# Substitutions in a nanobody directed at an archaeal ParE toxin

The surface covered by the modelled nanobody lay across β-strands of the target and extended onto neighbouring loops and helices, mixing hydrophobic side chains with polar and charged ones. The target was an archaeal ParE, the toxin of the type II toxin-antitoxin system parDE.

Target sequence: MPDERIRKVVFLDKKVEAAYLKLADATSEEQRLHSQLEEAFKELKKSNERGIKIPSKLWPKEYARLGIDNLWKYDMDNGWRLIYTLSGDKIEVMVIILEWFGHKEYAKRFGYKVG

Starting nanobody (VHH) sequence: QVQLQESGGGLVQAGGSLRLSCAASGNSISGMPMGWYRQAPGKERELVASITVFRITNYADSVKGRFTISRDNAKNTVYLQMNSLKPEDTAVYYCAAAEGLNLGSILTRPEEYDYWGQGTQVTVSS

This is the structural model for those sequences.
Amino acid sequence: MPDERIRKVVFLDKKVEAAYLKLADATSEEQRLHSQLEEAFKELKKSNERGIKIPSKLWPKEYARLGIDNLWKYDMDNGWRLIYTLSGDKIEVMVIILEWFGHKEYAKRFGYKVG
Amino acid sequence: QVQLQESGGGLVQAGGSLRLSCAASGNSISGMPMGWYRQAPGKERELVASITVFRITNYADSVKGRFTISRDNAKNTVYLQMNSLKPEDTAVYYCAAAEGLNLGSILTRPEEYDYWGQGTQVTVSS
Repeated sequence: MPDERIRKVVFLDKKVEAAYLKLADATSEEQRLHSQLEEAFKELKKSNERGIKIPSKLWPKEYARLGIDNLWKYDMDNGWRLIYTLSGDKIEVMVIILEWFGHKEYAKRFGYKVG
Repeated sequence: QVQLQESGGGLVQAGGSLRLSCAASGNSISGMPMGWYRQAPGKERELVASITVFRITNYADSVKGRFTISRDNAKNTVYLQMNSLKPEDTAVYYCAAAEGLNLGSILTRPEEYDYWGQGTQVTVSS
């Protein structure tokens, strides 16, 4: 049966929202990241599966303090990853934007060893 | 635009238990931090318990270990289980919901909440 739930994209808090908005008025590279995030938000708002669930053994400890029980990544250009969690009920699903990382920072945060 | 309706209050003897329910209508509470407040005659409304969107809980010191807040987003309802009730717990209990960008934050001040129920009386006799 099709998923009829309404999908909403929201930021975890005002700090995450401010970080996103600042990108729009920064360097050309940061403005490109803002556009990639904007596109990611549009894709995640659709009912289609667009991200990859992160196994709980890979989670940074900071997320446990928030009480999050699922964590997802959405791959973007130049090795950037958007990190989000899903919260929902029978009527709607919230896509809660947590943070984003470039490739090197993502590897450090999610337990990948470089050497 | 959510409407909150508390139920489950009443008269109970000291040492007893009550379970309060807060049924929400008009919108889903799944994205809303929720709280229970109480107000005794002649006193200011005080926080009893709060719960984040991710179910992290916070309790007033006076009720910690005796009261439990929980949420059932599928039923659009928040609960307050009150055990080992004392006469000092006598008050009108209010359910509250917040709408905004502080989804993971514990909210403790009444002005942080946007929607309030009408309240349900809890009376604990000695």

Residues were numbered sequentially along each chain, without an antibody numbering scheme. All structures and effects on binding described here came from computation, and none was measured in an experiment. Each design was made from the baseline, the best design up to that point, and compared with it.

## 1. S28H, F54W and L103I

With S28H in CDR1, F54W in CDR2 and L103I in CDR3, computed binding went down. Neither the starting nanobody nor this variant could be placed reliably on the toxin, so contacts could not explain the decline.

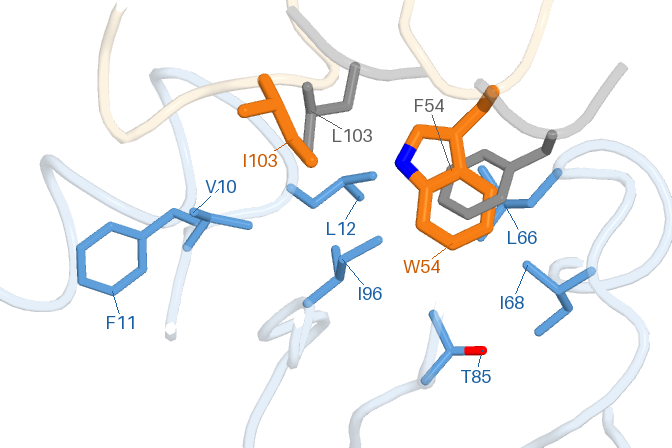
F54W and L103I near target V10, L12, I68 and I96, with old side chains in gray, new ones in orange and target residues in blue. These views use one predicted model apiece and draw its polar contacts as dashes; the text goes by what most predictions agree on, which may be fewer bonds.

## 2. S28D, F54W and L101F

The combination of S28D, F54W and the CDR3 substitution L101F scored below the baseline. It added a negative charge and aromatic bulk, but the binding mode remained uncertain.

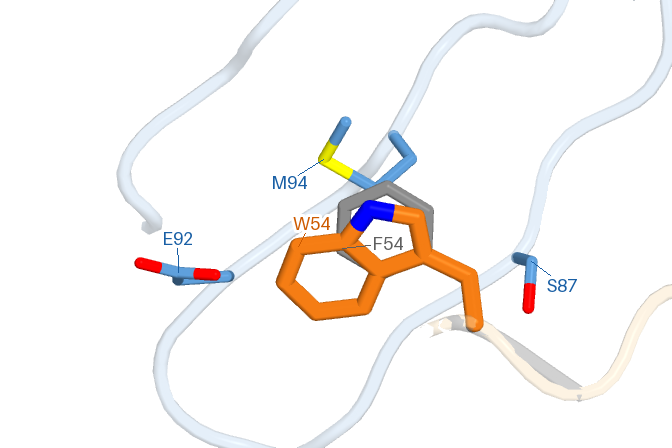
F54W near target S87, E92 and M94, with the old binder laid onto the new pose.

## 3. S28V, S30Y and L103F

Substitutions S28V, S30Y and L103F lowered computed binding. Two small polar residues in CDR1 became more hydrophobic and CDR3 gained a ring, without a dependable interface emerging.

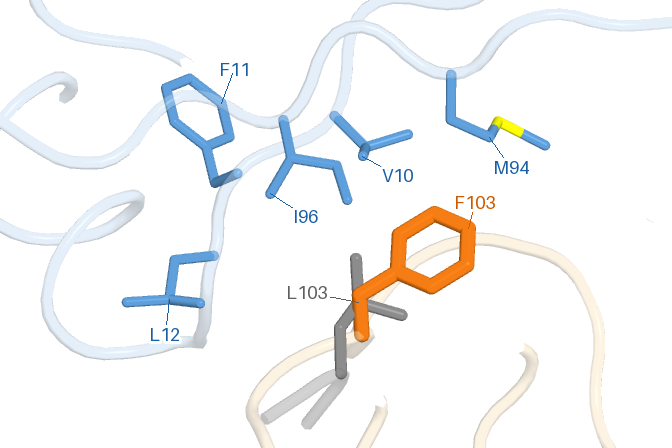
L103F beside target V10, F11, L12, M94 and I96.

## 4. S28T, F54Y and N102R

The design carrying S28T, F54Y and N102R scored below the starting sequence. It added a methyl group in CDR1, a hydroxyl in CDR2 and a positive charge in CDR3, none with a partner that could be identified with confidence.

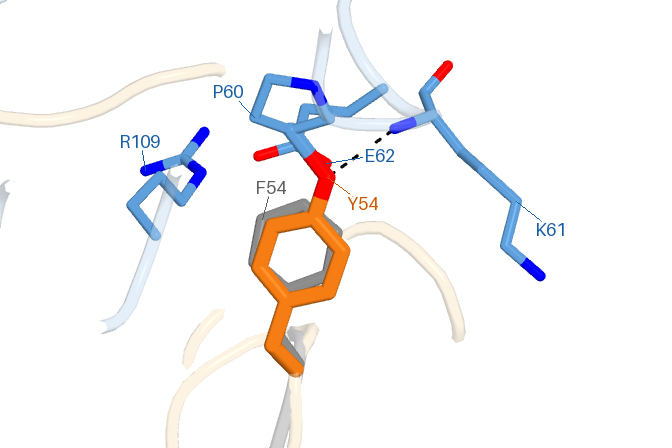
F54Y near target P60, K61, E62 and R109, with the old binder superimposed on the new pose.

## 5. S30D, I56Y and G104Q

Computed binding fell when S30D, I56Y and G104Q were introduced, one in each CDR. All three enlarged the side chain, but the placement was too doubtful to suggest a cause.

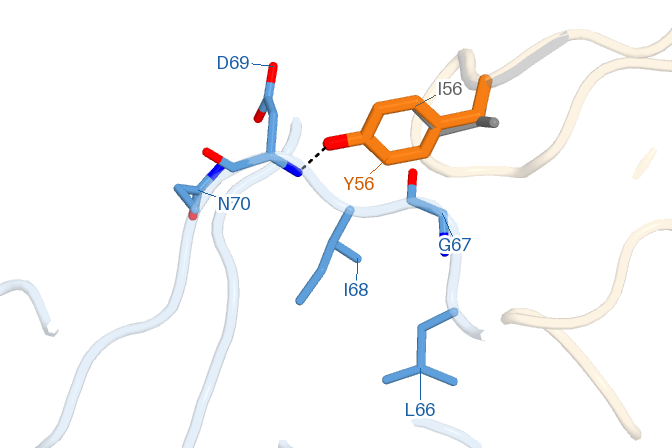
I56Y near target L66, G67, I68, D69 and N70, with the old binder overlaid on the new pose.

## 6. I56L, L101S and L103W

Together, I56L, L101S and L103W scored below the baseline. Reshaping an aliphatic residue in CDR2 and redistributing hydrophobic bulk in CDR3 left the nanobody's orientation unresolved.

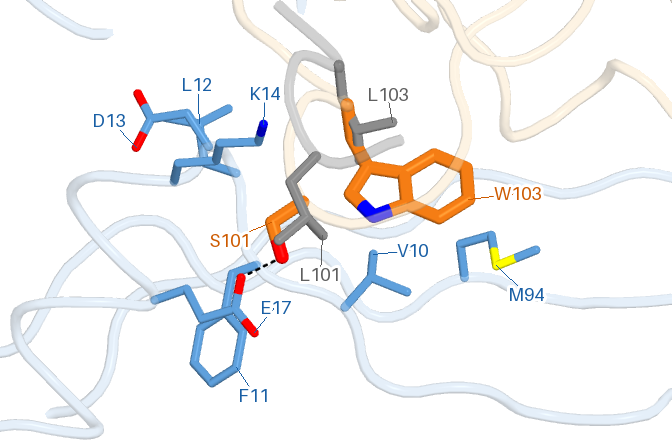
L101S and L103W beside target V10, L12, D13, K14, E17 and M94.

## 7. N102G

The single substitution N102G sent computed binding down. Glycine removed an amide side chain from CDR3, and again there were no trustworthy contacts to interpret. The starting sequence remained the baseline.

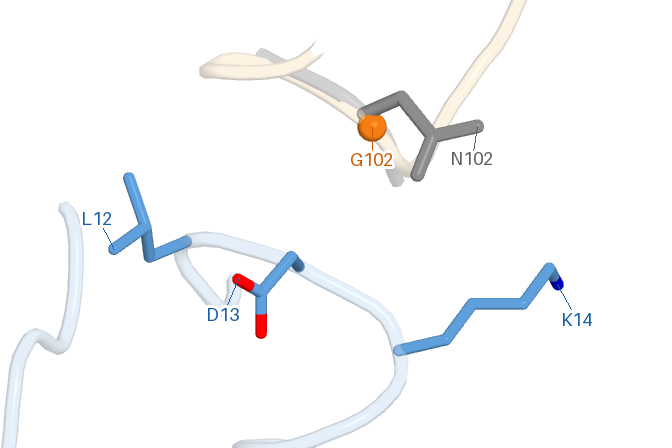
N102G beside target L12, D13 and K14.

## 8. S30H

With S30H in CDR1, computed binding went up sharply. The nanobody now adopted a well-defined pose, in which H30 formed hydrogen bonds with the backbone and side chain of target S87 and with target E92. It also lay against target S87, G88, E92 and M94.

Histidine combines a flat ring with nitrogens that can donate or accept hydrogen bonds, which plausibly suited this partly polar junction of strands and loop. Serine may have been too short to span it. Tyrosine and aspartate had been tried here only alongside other substitutions, so their individual effects were unknown. S30H was carried forward.

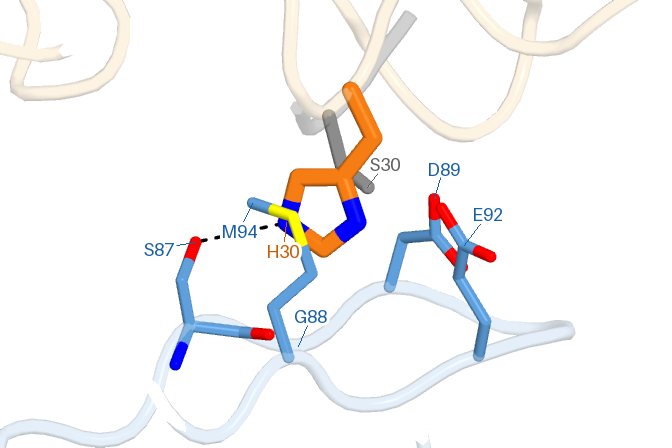
S30H among target S87, G88, D89, E92 and M94.

## 9. G31Q

At the adjacent CDR1 position, G31Q scored far below the new baseline. G31 had only grazed target M94, whereas glutamine packed against it. However, binder H30 lost its hydrogen bond to the backbone of target S87. In this sequence context, the added side chain may have disturbed its neighbour at a cost greater than the gain in packing. The substitution was not kept.

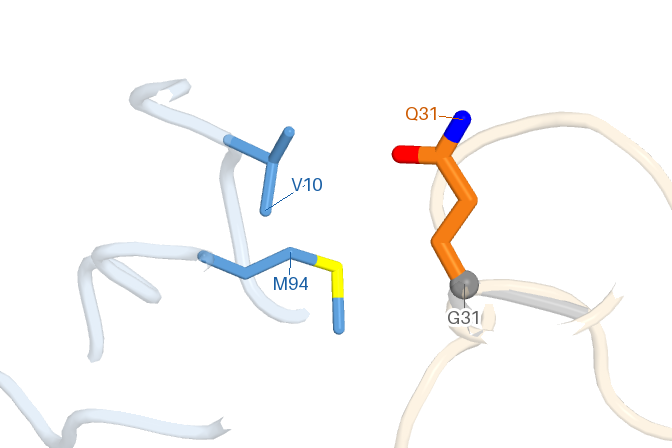
G31Q beside target V10 and M94.

## 10. S28H, L101G and N102E

Combining S28H, L101G and N102E raised computed binding. In CDR1, S28 had been hydrogen-bonded to target E92. H28 instead bonded to target D89 and rested against I91 and E92, placing another ring along this acidic stretch.

In CDR3, G101 gave up the leucine's packing against target D13, K14 and E17 but kept the backbone-to-backbone hydrogen bond with K14. Those charged residues may have offered little to a hydrophobic side chain. N102 had scarcely reached target L12, while E102 packed against target D13 and bonded to the K14 backbone, although this brought its negative charge close to that of D13. Elsewhere, binder H30 lost its bond to the side chain of target S87.

The gain could not be assigned to any one substitution, and all three entered the baseline.

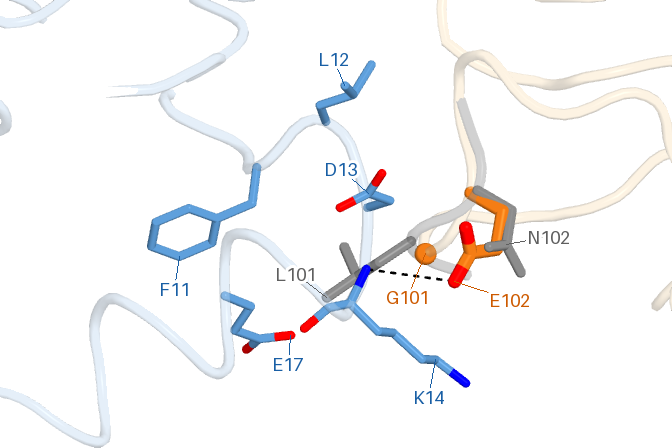
L101G and N102E beside target F11, L12, D13, K14 and E17.

## 11. G31R, T52V and L103T

After G31R, T52V and L103T, computed binding dropped steeply, and the nanobody could no longer be positioned reliably. In the baseline, G31 and the CDR2 residue T52 had made only glancing contact with target M94 and L66, respectively. L103 had been more engaged, packing against target L12 and I96 and sharing a backbone hydrogen bond with L12.

A shorter, polar threonine may have served that hydrophobic patch poorly, or arginine may have crowded binder H30. The causes were not separated, and the baseline was retained.

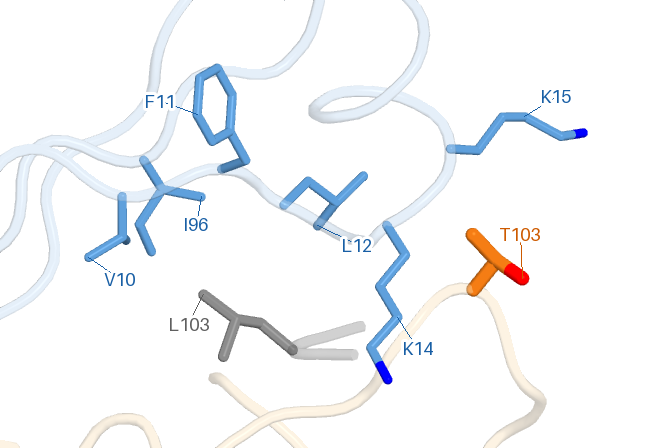
L103T near target V10, F11, L12, K14 and I96, with the variant laid onto the earlier design's pose.

## 12. G31Q, I56R and P110E

The set G31Q, I56R and P110E scored below the baseline. Q31 again turned a marginal contact with target M94 into packing. In CDR2, I56 had lain against target L66 and G67, and R56 preserved those contacts while adding a hydrogen bond to the backbone of target R65. Position 110 in CDR3 had no persistent target contact as either proline or glutamate.

These contacts did not explain the decline, which might have reflected a cost of Q31 or the loss of proline's restraint on the loop. The design was set aside.

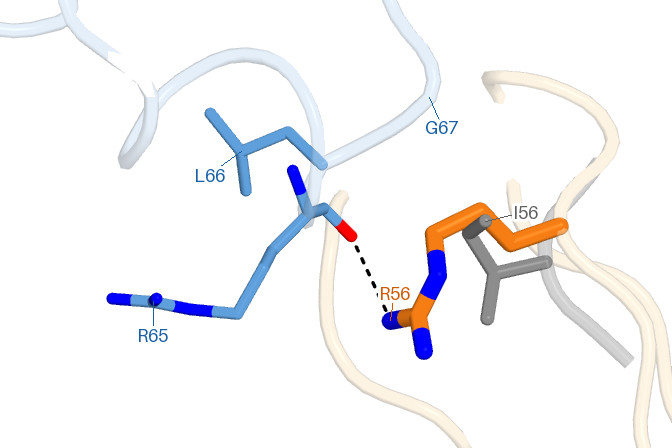
I56R beside target R65, L66 and G67.

## 13. G31Q, M32Y and I56R

The set G31Q, M32Y and I56R scored above the baseline. Q31 packed against target M94, which glycine had only brushed. R56 kept the isoleucine's contact with target L66, though not with G67, and bonded to the backbone of target R65. Arginine's long side chain can pack while its tip donates hydrogen bonds to carbonyls, such as those exposed at a helix end. Binder H30 also gained contact with target D89.

Neither M32 nor Y32 in CDR1 touched the target consistently. Because this design differed from design 12 only at positions 32 and 110, the contrast suggested an indirect effect on loop shape, from gaining Y32, keeping P110 or both. All three substitutions were carried forward.

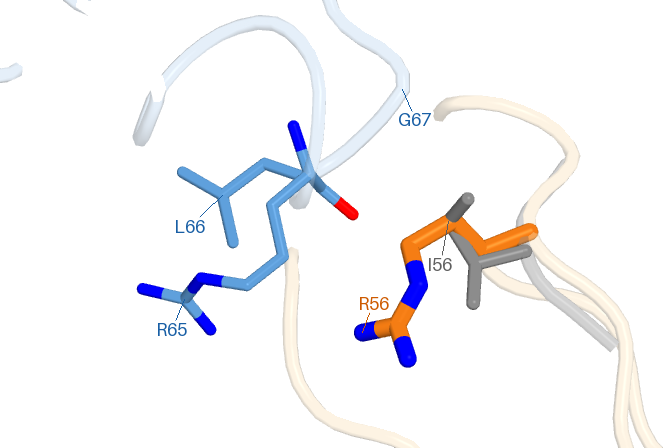
I56R with target residues R65, L66 and G67.

## 14. G104A

G104A in CDR3 left computed binding essentially unchanged. Glycine and alanine both lay at the fringe of target L12 and L66, so the extra methyl group appeared to be tolerated without adding useful packing. The baseline kept G104.

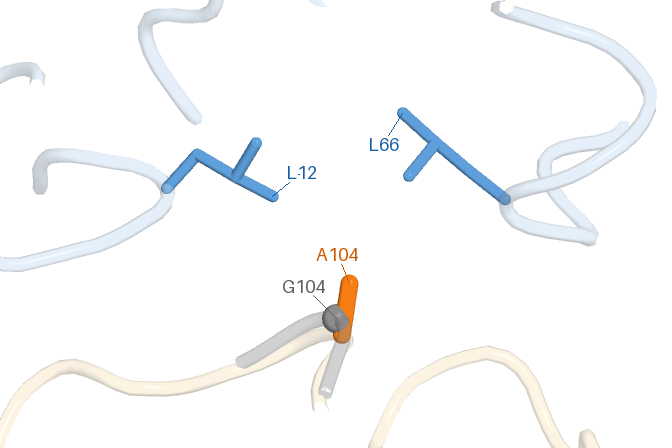
G104A beside target L12 and L66.

## 15. V53N, R56I and G101L

The CDR2 substitution V53N, together with the reversions R56I and G101L, scored far below the baseline and left no dependable pose. Previously, V53 had lightly touched target S87, M94 and I96, R56 had engaged target R65 and L66, and G101 had bonded to the backbone of target K14.

Both I56 and L101 had been compatible with a defined pose in design 8. This made V53N the likelier cause, perhaps because it brought a polar amide to a largely hydrophobic patch, but it was never tested alone. None of these substitutions was kept.

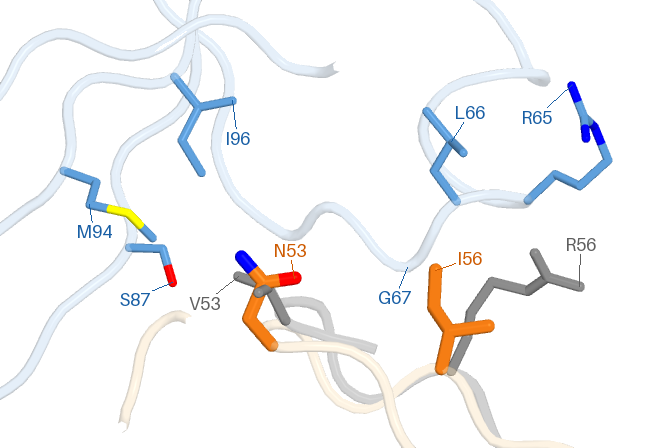
R56I and V53N near target R65, L66, G67, S87, M94 and I96, with the variant laid onto the earlier design's pose.

## The final design and the target's preferences

Design 13 was the best overall. It carried S28H, S30H, G31Q, M32Y, I56R, L101G and N102E, scored far above the starting nanobody and had a confidently predicted interface.

Final sequence: QVQLQESGGGLVQAGGSLRLSCAASGNHIHQYPMGWYRQAPGKERELVASITVFRRTNYADSVKGRFTISRDNAKNTVYLQMNSLKPEDTAVYYCAAAEGGELGSILTRPEEYDYWGQGTQVTVSS

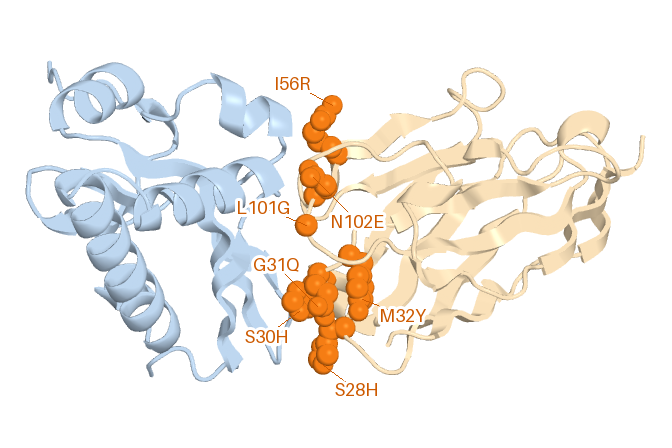
The whole final complex, with the target in pale blue, the binder in pale orange and side chains that differ from the start as orange spheres.

The predictions favored CDR1 side chains able both to pack and to form hydrogen bonds along the target's acidic D89–E92 stretch. Histidine at binder position 30 had the clearest support, as the only substitution to raise computed binding on its own. In the final model it bonded to target E92 and lay against G88, D89, E92 and M94, while binder H28 bonded to target D89.

On the hydrophobic part of the site, the favored design retained large nonpolar residues. Binder F54 covered target L12, G67, I68, T85 and I96, and binder L103 met target L12 and I96. Exposed target backbone supplied hydrogen-bond partners: R65 for the long donor side chain of R56, and K14 and L12 for the main chain at binder positions 101 and 103. Position 101 needed no side chain for that role.

The predictions disfavored designs that replaced F54 or L103, or made V53 polar, although each of these changes came with others. They also argued for caution with bulk beside H30, since glutamine at position 31 was strongly unfavorable alone and was accepted only together with Y32 and R56 in a later baseline.